The site on this target asks a binder to do several things at once. Acidic side chains invite positive charge, but a few basic ones nearby repel it. Glycine-rich loops offer little side chain to hold, so much of what they present is backbone. Between them lie tyrosines and small greasy patches that reward a close fit. A good binder has to match charge, hydrogen bonding and shape in the right places.

The target is a DL-endopeptidase inhibitor IseA family protein from Pygmaiobacter massiliensis, and the sequence shown may be one domain of it.

Target sequence: MALAPLGGINSISDDNIPLPNFLNNDQQKLFLAATRLYTGVGGGGHPGYQPDFSVVITQTVGGVTSNYNLDTAFENYAAFEKAIYATFTKAYGKELLSDVGIKEHDGKLYVVDADRGNIGIGFKRVTYEVVSHSEDQIEFIMRGHYQSDVTKPETTTDYPIRMLKETDGWRFDLFASPAFRS

The binder is a nanobody, a single antibody domain that mostly grips through three loops, CDR1, CDR2 and CDR3. Residues are numbered sequentially along each chain.

Starting binder sequence: QVQLVESGGGLVQAGGSLRLSCAASRRLFRRYTMAWFRQAPGKEREFVAKISWGVGVTTYGDSVKGRFTISRDKGKNTVYLQMDSLKPEDTAVYYCAALRLDFLGDRPEDYDYWGQGTQVTVSS

Computed backbone of the complex, before any changes:
């Protein structure tokens, strides 16, 4: 069984989603890293994130009290932060790290314990639409196709994605994706 | 379970404004969709607006486009509906709803959790 490697940007495995064919190999690897990080940010528990439910901190933010569990997918918070800035622009990475679902505590990463629902339901397939593609910017839509009931029409949800070429490589400055089936 | 509590309803003159709030009892997951629906007497529940919790992508019903704005404050775990240029036909009970999936459902039956509603009355 080919499992996603644990603890890294390139940890997504056994995902058989169609990758965007308009991206080259390095860009596709970055896309997979972004997908894994996005899935874990603010929600935890997706393949490649490993909460230890026996290690809990509790915090109140904006009047809402929540439990946070130690995430062992990364060696420490600094390793997670490094993965974020290797994948996303500095500005977008700061925004993602400010998510209330993520906490640094004693140098370690904690992720909120949330109702994740039935992630594998309602998402049938993915298609892509290129909005623009230049030497230094690629903008596209990841279109999720949903059917909540076999007797009803499929519906779609558009997830906007943009990547920019920086001096030392590509970075996403806008990223969203649906949950991928595991 | 997530409990949703609406507030901010009331009586307002035509042309006026109101801001509705919907507070969630538990930290909302990044992949939730939050929505407002409304129901006037004798009518079916009508889609008003929705927002993806994590990304902030918004969609509006045709009758409110350009007049209403949906937004959220992730820290306060609250979604808002700013209603401007109100008309008598906006009179309804407004409901907050949550879908545990990042999904573009416009129908009431697509949503998992519902608030109790808050009355908005627009006088002519």
């Amino acid at each position: 069984m080919a499992l996603a490697p644990l603890g890294g940007i390139n940890s997504i495995s056994d995902d058989n989603i169609p990758l965007p064919n308009f991206l080259n190999n390095d860009q596709q690897k970055l896309f997979l890293a972004a997908t894994r990080l996005y899935t874990g940010v603010g929600g935890g528990g997706h393949p490649g994130y490993q909460p230890d439910f026996s290690v809990v901190i509790t915090q109140t933010v904006g009047g809402v009290t929540s439990n946070y569990n130690l995430d062992t997918a990364f060696e420490n918070y600094a390793a997670f932060e490094k993965a974020i800035y290797a994948t996303f622009t500095k500005a977008y990475g700061k925004e993602l790290l400010s998510d209330v679902g993520i906490k640094e505590h004693d140098g370690k990463l904690y992720v909120v314990d949330a109702d994740r629902g039935n992630i594998g339901i309602g998402f049938k397939r993915v298609t892509y639409e290129v909005v623009s593609h230049s030497e230094d910017q690629i903008e596209f839509i990841m279109r999720g196709h949903y059917q909540s009931d076999v007797t009803k029409p499929e519906t779609t949800t558009d997830y906007p994605i943009r990547m920019l070429k920086e001096t030392d490589g590509w970075r996403f400055d806008l990223f969203a994706s649906p949950a991928f089936r595991s | 379970q997530v409990q949703l509590v609406e507030s901010g309803g009331g009586l307002v003159q035509a042309g006026g404004s109101l801001r509705l709030s919907c507070a969630a009892s538990r930290r909302l997951f990044r992949r939730y969709t939050m929505a407002w629906f409304r129901q006037a007497p004798g009518k079916e529940r009508e889609f008003v607006a929705k927002i993806s919790w994590g990304v902030g992508v918004t969609t509006y019903g045709d009758s409110v486009k350009g007049r209403f704005t949906i937004s959220r404050d992730k820290g306060k775990n609250t979604v808002y509906l700013q209603m401007d240029s109100l008309k008598p036909e906006d009179t309804a009970v407004y409901y907050c709803a949550a879908l545990r999936l990042d999904f573009l459902g416009d129908r009431p039956e697509d949503y998992d959790y519902w608030g109790q509603g808050t009355q908005v009355t627009v006088s002519s």

Structures and outcomes alike are computed, not measured: each effect comes from comparing the interface scores a structure prediction model gives to two designs. Whether any of these designs really binds is unknown.

In the starting model, binder R27 in CDR1 hydrogen-bonds to the backbone of target V61, while binder F29 lies against target G42, G43, A114 and R116. Binder K74 and R100 form salt bridges, pairings of opposite charges, with target D99 and D115. This design is the first template, the running best against which each candidate is compared.

The first candidate carries the mutation R100K in CDR3. In the template, R100 pairs with target D115. Predicted binding is essentially unchanged, so the template stays. K100 has no modelled salt bridge with D115, but it rests against target G117 and N118 and shares a backbone-to-backbone hydrogen bond with N118. These new contacts probably offset the lost pairing.

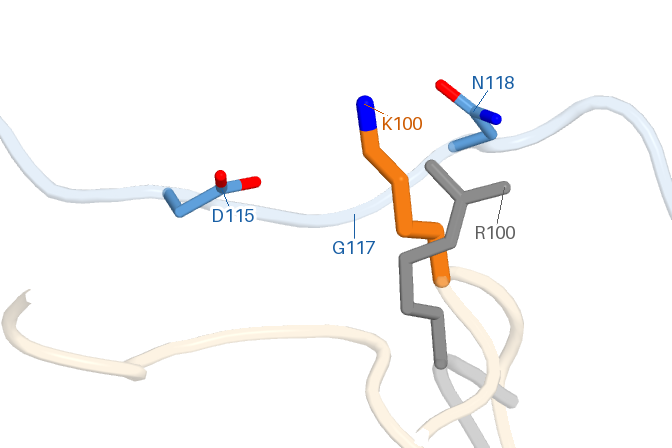
R100K in close-up, with the old side chain in gray, the new one in orange and target residues D115, G117 and N118 in blue. The close-ups each come from a single predicted structure, whose polar contacts are dashed; the text follows the consensus of the predictions, so the two can differ.

The next candidate combines R31L in CDR1 with F103K in CDR3. R31 sits against target A179, and F103 only grazes target T157. Predicted binding is far weaker, and the template stays. The model gives no reliable placement for this variant, so its new contacts cannot be read. Nor can the loss be assigned to either mutation.

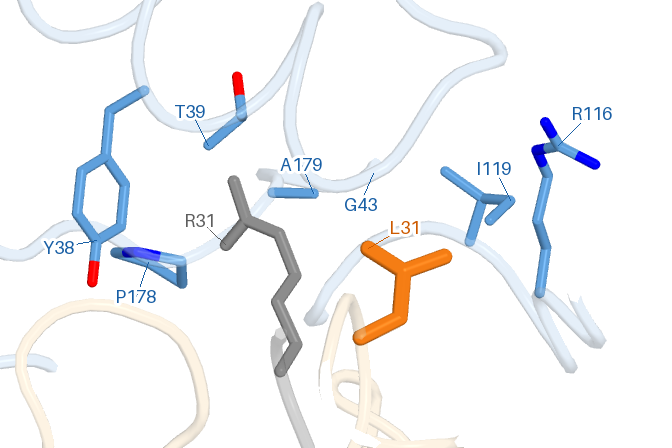
R31L in close-up, near target residues Y38, T39, G43, R116, I119, P178 and A179.

Another candidate pairs Y32R in CDR1 with L104Y in CDR3. Y32 lightly touches target D115, and L104 lightly touches target T157. The prediction is again far weaker binding, and the template is kept. With no dependable pose, the contacts do not explain why. An arginine near an aspartate looks sensible on charge alone, so the result is a reminder that one attractive pairing does not guarantee a good interface.

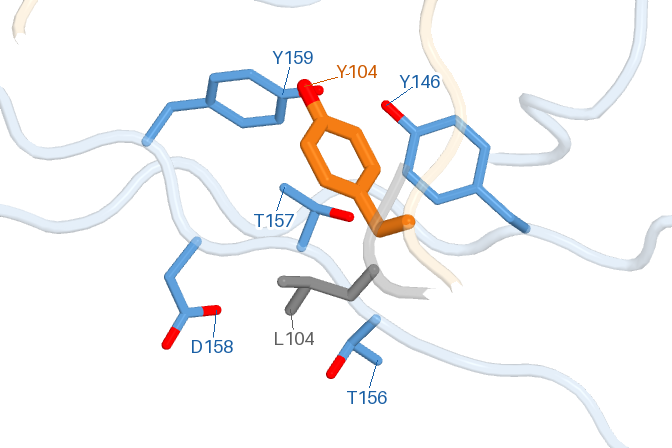
L104Y laid onto the earlier design's pose, with target residues Y146, T156, T157, D158 and Y159.

Y32F comes together with D102K in CDR3. Y32 has its slight contact with target D115, while D102 just reaches target Y159. Predicted binding is far weaker, and the template does not change. The placement is too uncertain to show new contacts. Y32F removes a hydroxyl and D102K reverses a charge; either might contribute, but the pair cannot separate them.

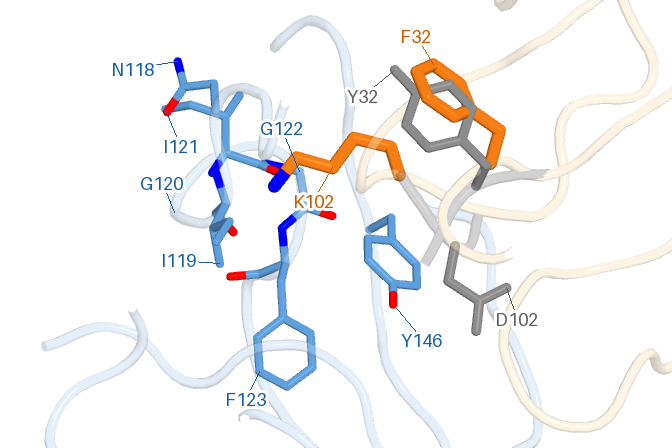
Y32F and D102K laid onto the earlier design's pose, with target residues N118, I119, G120, I121, G122, F123 and Y146.

The same two positions change in the candidate with Y32E and D102M, starting from the same light contacts with target D115 and Y159. Here too, predicted binding is far weaker and the template stands. No trustworthy pose emerges. Y32E would put a negative charge near the negative D115, a likely source of repulsion, though D102M may matter as well.

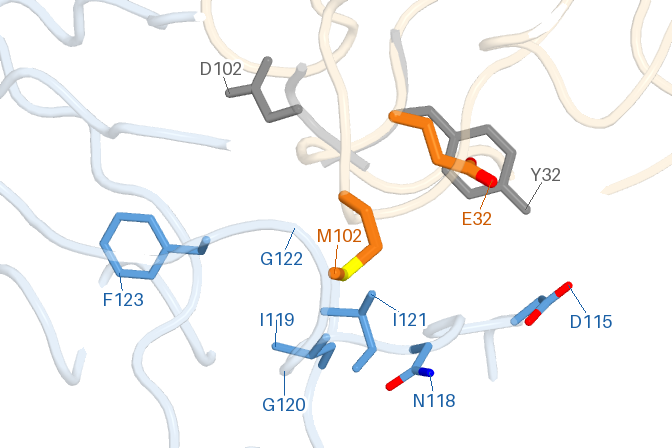
Y32E and D102M laid onto the earlier design's pose, with target residues D115, N118, I119, G120, I121, G122 and F123.

V57I in CDR2 is joined by F103L in CDR3. V57 makes slight contact with target P160, and F103 with target T157. Predicted binding is stronger, so this candidate becomes the template, carrying both mutations forward. I57 now nestles against target Y159 and P160. L103 sits against T157 and Y159, and its backbone hydrogen-bonds to T157. The two aliphatic side chains probably suit this partly greasy surface, but their separate shares are unknown.

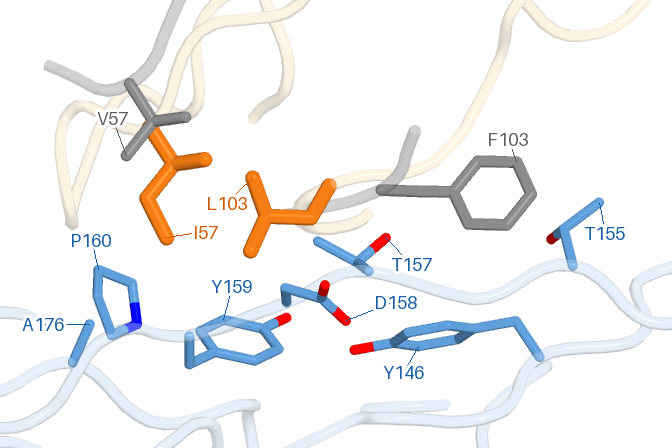
V57I and F103L in close-up, with target residues Y146, T155, T157, D158, Y159, P160 and A176.

The mutation R30S shortens a CDR1 side chain that lies along target G43 and G44. Predicted binding is about the same, and the template remains. S30 contacts target G42, and its side chain hydrogen-bonds to the backbone of G43. Binder R31 also gains contact with G43, while binder R100 loses its salt bridge with target D115. A small polar residue can apparently stand in for arginine here, in this version of the interface.

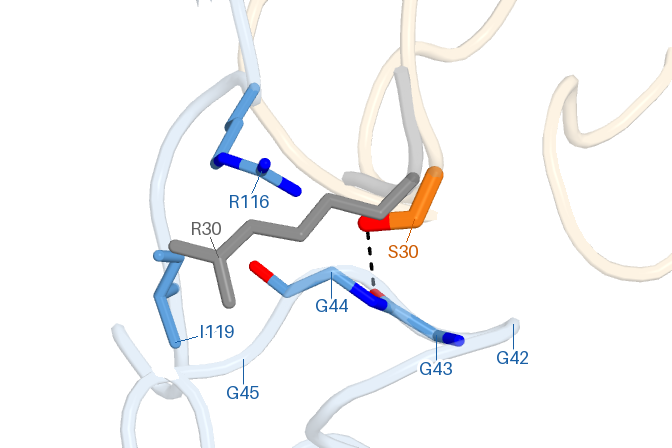
R30S in close-up, with target residues G42, G43, G44, G45, R116 and I119.

L104F alters a CDR3 residue that rests on target Y146. Predicted binding barely moves, and the template is retained. F104 still rests on Y146, and binder F29 picks up a contact with target D99. Since one hydrophobic side chain replaces another against the same tyrosine, a neutral result is unsurprising.

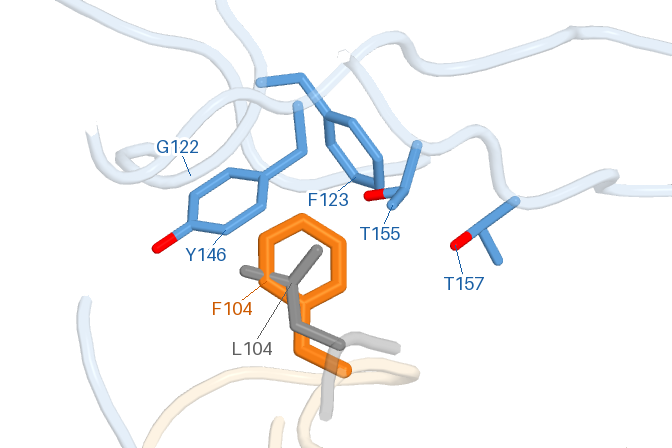
L104F in close-up, with target residues G122, F123, Y146, T155 and T157.

R31H changes a CDR1 residue that lies against target G117, I119 and A179 and shares a backbone-to-backbone hydrogen bond with target R116. The prediction shows no real difference in binding, so the template is unchanged. H31 contacts target P178 and A179 instead. Nearby, binder R27 gains target V112 and binder L101 gains target I119, while F29 loses several contacts. These gains and losses probably cancel.

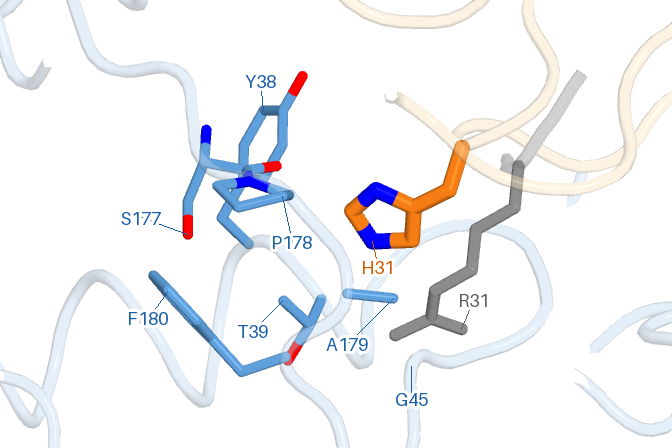
R31H in close-up, with target residues Y38, T39, G45, S177, P178, A179 and F180.

F29G removes an entire aromatic side chain from CDR1. F29 covers target G42, G43, G101, V111, V112 and R116, and its backbone shares a hydrogen bond with the backbone of target D115. Predicted binding is stronger, and F29G joins the template. G29 keeps the backbone bond but loses the rest, and the salt bridge from binder R100 to D115 also disappears. The contact list alone does not explain the gain. One possibility is that the smaller residue leaves room for binder R27, which now reaches V112.

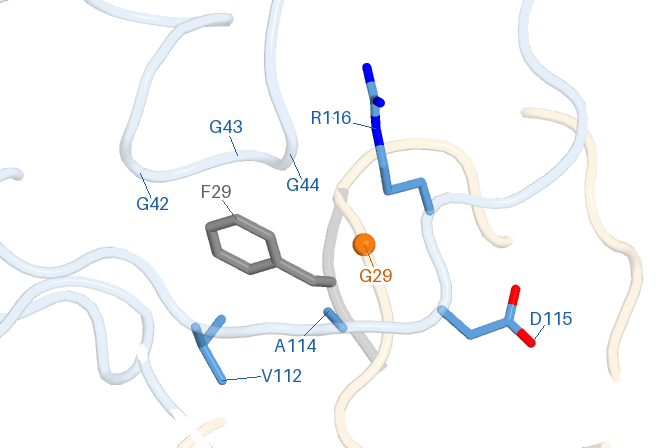
F29G in close-up, with target residues G42, G43, G44, V112, A114, D115 and R116.

The next pair is G54V in CDR2 and L104Q in CDR3. G54 makes faint contact with target Y38, and L104 rests on target Y146. Predicted binding is far stronger, and both mutations enter the template. V54 sits against Y38 and G42. The side chain of Q104 hydrogen-bonds to the backbone of target I121 and F123 while still touching Y146. Binder R31 also gains a salt bridge with target D14. A polar side chain plausibly suits the exposed backbone near 104, but V54 may deserve part of the credit.

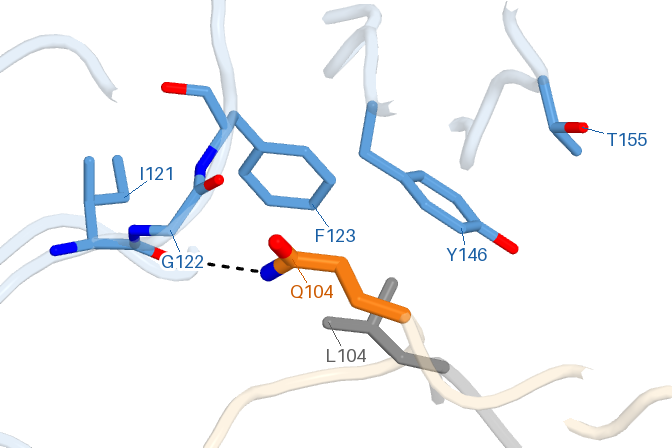
L104Q in close-up, with target residues I121, G122, F123, Y146 and T155.

V55A in CDR2 comes with D106P in CDR3. V55 fits against target Y38, Y159 and A176; D106 hydrogen-bonds to target Y146 and lies against it. Predicted binding is far weaker, and the template holds. A55 retains only Y159, and P106 has no lasting contact with the target. Salt bridges from binder R26 to target D113 and from binder R31 to target D14 vanish too. Loss of the polar link to Y146 is a likely factor, although V55A also trims the interface.

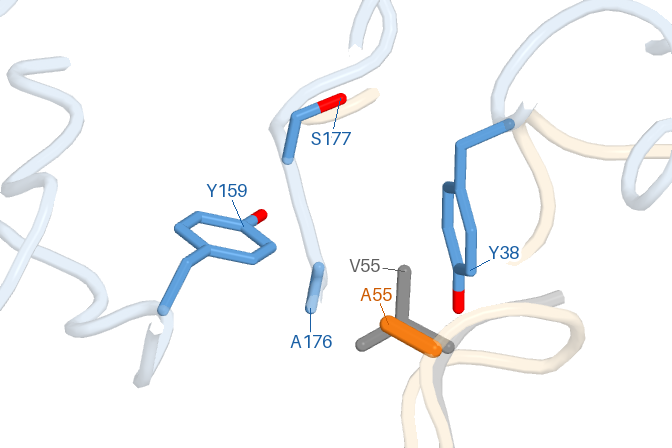
V55A in close-up, with target residues Y38, Y159, A176 and S177.

R30G and Y32K together alter CDR1. R30 touches target G43, R116 and F180, with a backbone-to-backbone hydrogen bond to G43. Y32 hydrogen-bonds to target D115 and also covers R116 and G117. Predicted binding is weaker, leaving the template in place. G30 keeps only a backbone bond, now with target G42. K32 forms a salt bridge with D115 but no longer covers R116 or G117, and binder R31 loses its pairing with D14. The new charge pairing probably cannot repay the contacts lost around it.

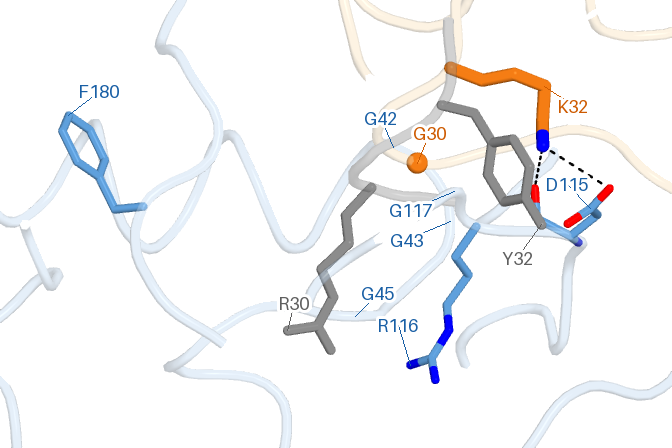
R30G and Y32K in close-up, with target residues G42, G43, G45, D115, R116, G117 and F180.

D102L and Q104F make two polar CDR3 positions hydrophobic. D102 hydrogen-bonds to target Y159, while the side chain of Q104 bonds to the backbone of target I121 and F123. The prediction is far weaker binding, and neither mutation is kept. L102 shifts to target P178, and F104 touches only Y146. The lost polar bonds are the likeliest reason, with no way to divide the blame between the two positions.

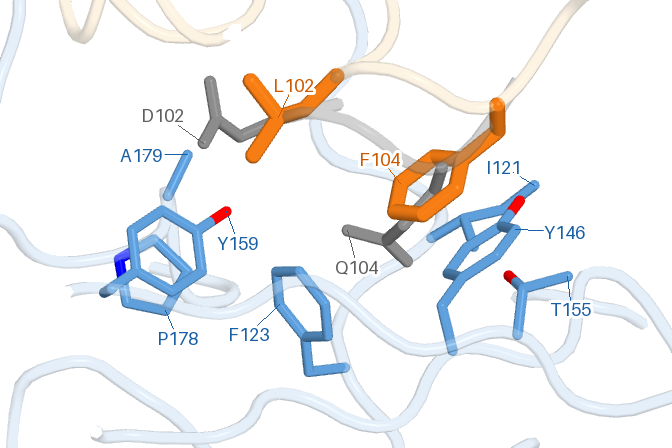
D102L and Q104F in close-up, with target residues I121, F123, Y146, T155, Y159, P178 and A179.

D102T appears with D110S, also in CDR3. D102 has the same hydrogen bond to target Y159, and D110 only brushes target S148. Predicted binding is far weaker, so the template persists. T102 makes faint contact with target Y146, Y159 and A179, and S110 has no lasting contact. Elsewhere, binder R26 loses its salt bridge with target D113. Threonine is polar but shorter and uncharged, which may be why it fails to replace D102's hold on Y159.

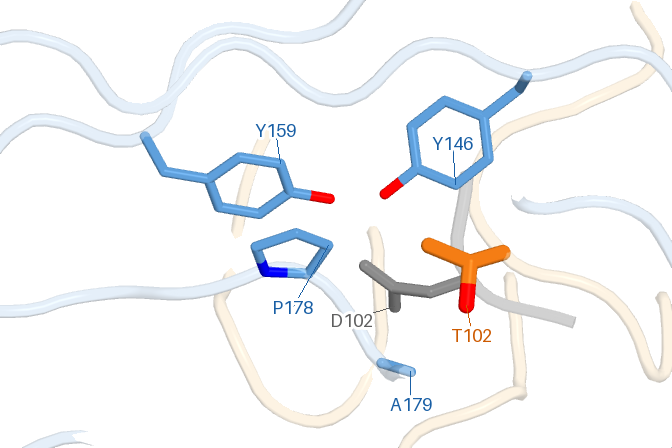
D102T in close-up, with target residues Y146, Y159, P178 and A179.

D106S tests a single CDR3 position. D106 hydrogen-bonds to target Y146 and lies against it. Predicted binding is far weaker, and the template stays as it is. S106 makes no stable contact with the target, and binder R31 loses its salt bridge with target D14. Serine is also polar, so polarity alone seems insufficient; its shorter side chain may not reach Y146. With no second mutation present, this loss belongs to position 106.

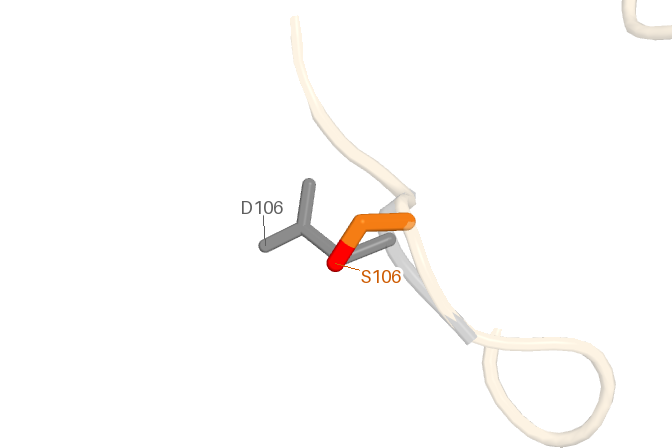
D106S, with the old binder laid onto the new pose and no target residue close enough to be drawn.

R30K and R107K are both changes from arginine to lysine, one in CDR1 and one in CDR3. R30 touches target G43, R116 and F180, and the side chain of R107 hydrogen-bonds to the backbone of target S148. Predicted binding is far weaker, and the template is not replaced. K30 moves to target A179, K107 finds no lasting partner, and binder R31 loses its salt bridge with target D14. Positive charge is preserved at both positions, so charge alone evidently does not do the job of these arginines.

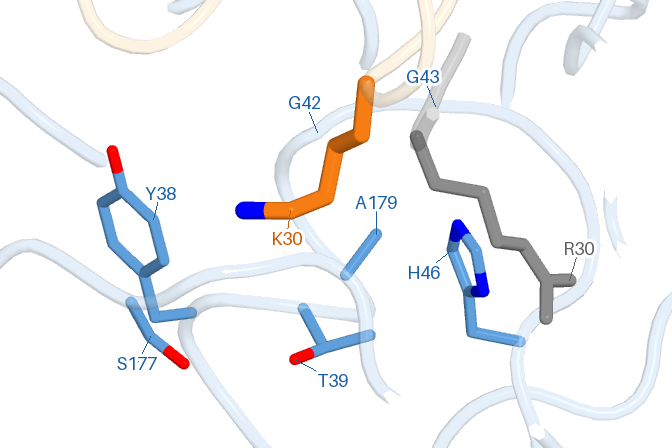
R30K in close-up, with target residues Y38, T39, G42, G43, H46, S177 and A179.

R30Q changes that CDR1 position alone. R30 again starts with its contacts to target G43, R116 and F180 and its backbone bond to G43. Predicted binding is weaker, and R30 is retained. Q30 touches only target A179, while binder R31 loses its salt bridge with target D14 and its side-chain bond to the backbone of target I119. The shorter, uncharged glutamine probably cannot hold the arrangement that arginine supports here.

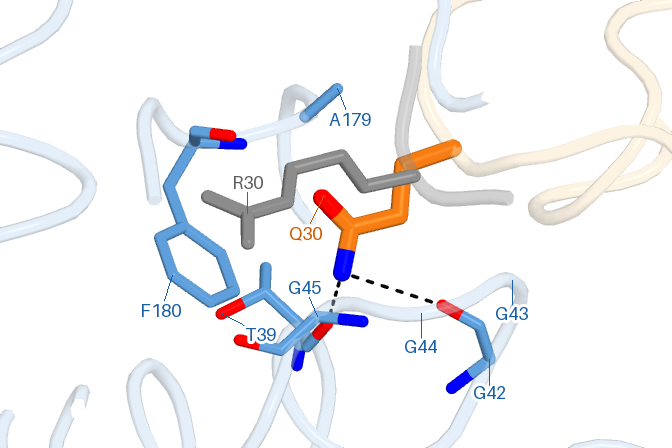
R30Q in close-up, with target residues T39, G42, G43, G44, G45, A179 and F180.

The overall best is therefore the template carrying F29G, G54V, V57I, F103L and L104Q. Its predicted binding is far stronger than that of the starting design.

Best binder sequence: QVQLVESGGGLVQAGGSLRLSCAASRRLGRRYTMAWFRQAPGKEREFVAKISWVVGITTYGDSVKGRFTISRDKGKNTVYLQMDSLKPEDTAVYYCAALRLDLQGDRPEDYDYWGQGTQVTVSS

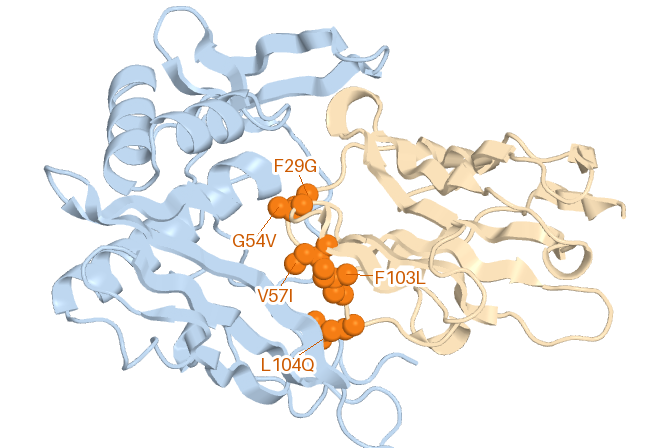
The whole final complex, with the target in pale blue, the binder in pale orange and the side chains that differ from the start as orange spheres.

For this target, the predictions favor a positively charged CDR1 that is also well placed. In the final model, R26, R27 and R31 reach D113, the V61 to S66 strand and D14. R30 looks replaceable by serine in an earlier template, yet glutamine weakens the later one, so the value of a residue depends on its surroundings. Glycine is favored over phenylalanine at 29. Tyrosine is the safest choice at 32, although its replacements were always tested in pairs.

In CDR2, compact aliphatic side chains suit the surface around Y38, Y159 and A176: valine at 54 and 55, isoleucine at 57. That evidence also comes from paired mutations.

CDR3 calls for more polar precision. Aspartate at 106 has the clearest support, through its contact with Y146. Aspartate at 102 is favored for its contact with Y159, though every test there included a second mutation. Leucine at 103 and glutamine at 104 belong to improved pairs, with glutamine matching exposed backbone. At 100, arginine and lysine look interchangeable in the first template.

The predictions advise against trading the aspartates at 102 and 106 for hydrophobic or shorter polar groups, and against assuming that any positive charge can replace a well-placed arginine. They also caution against judging a mutation by its contact count: F29G loses many contacts and is still predicted to strengthen binding.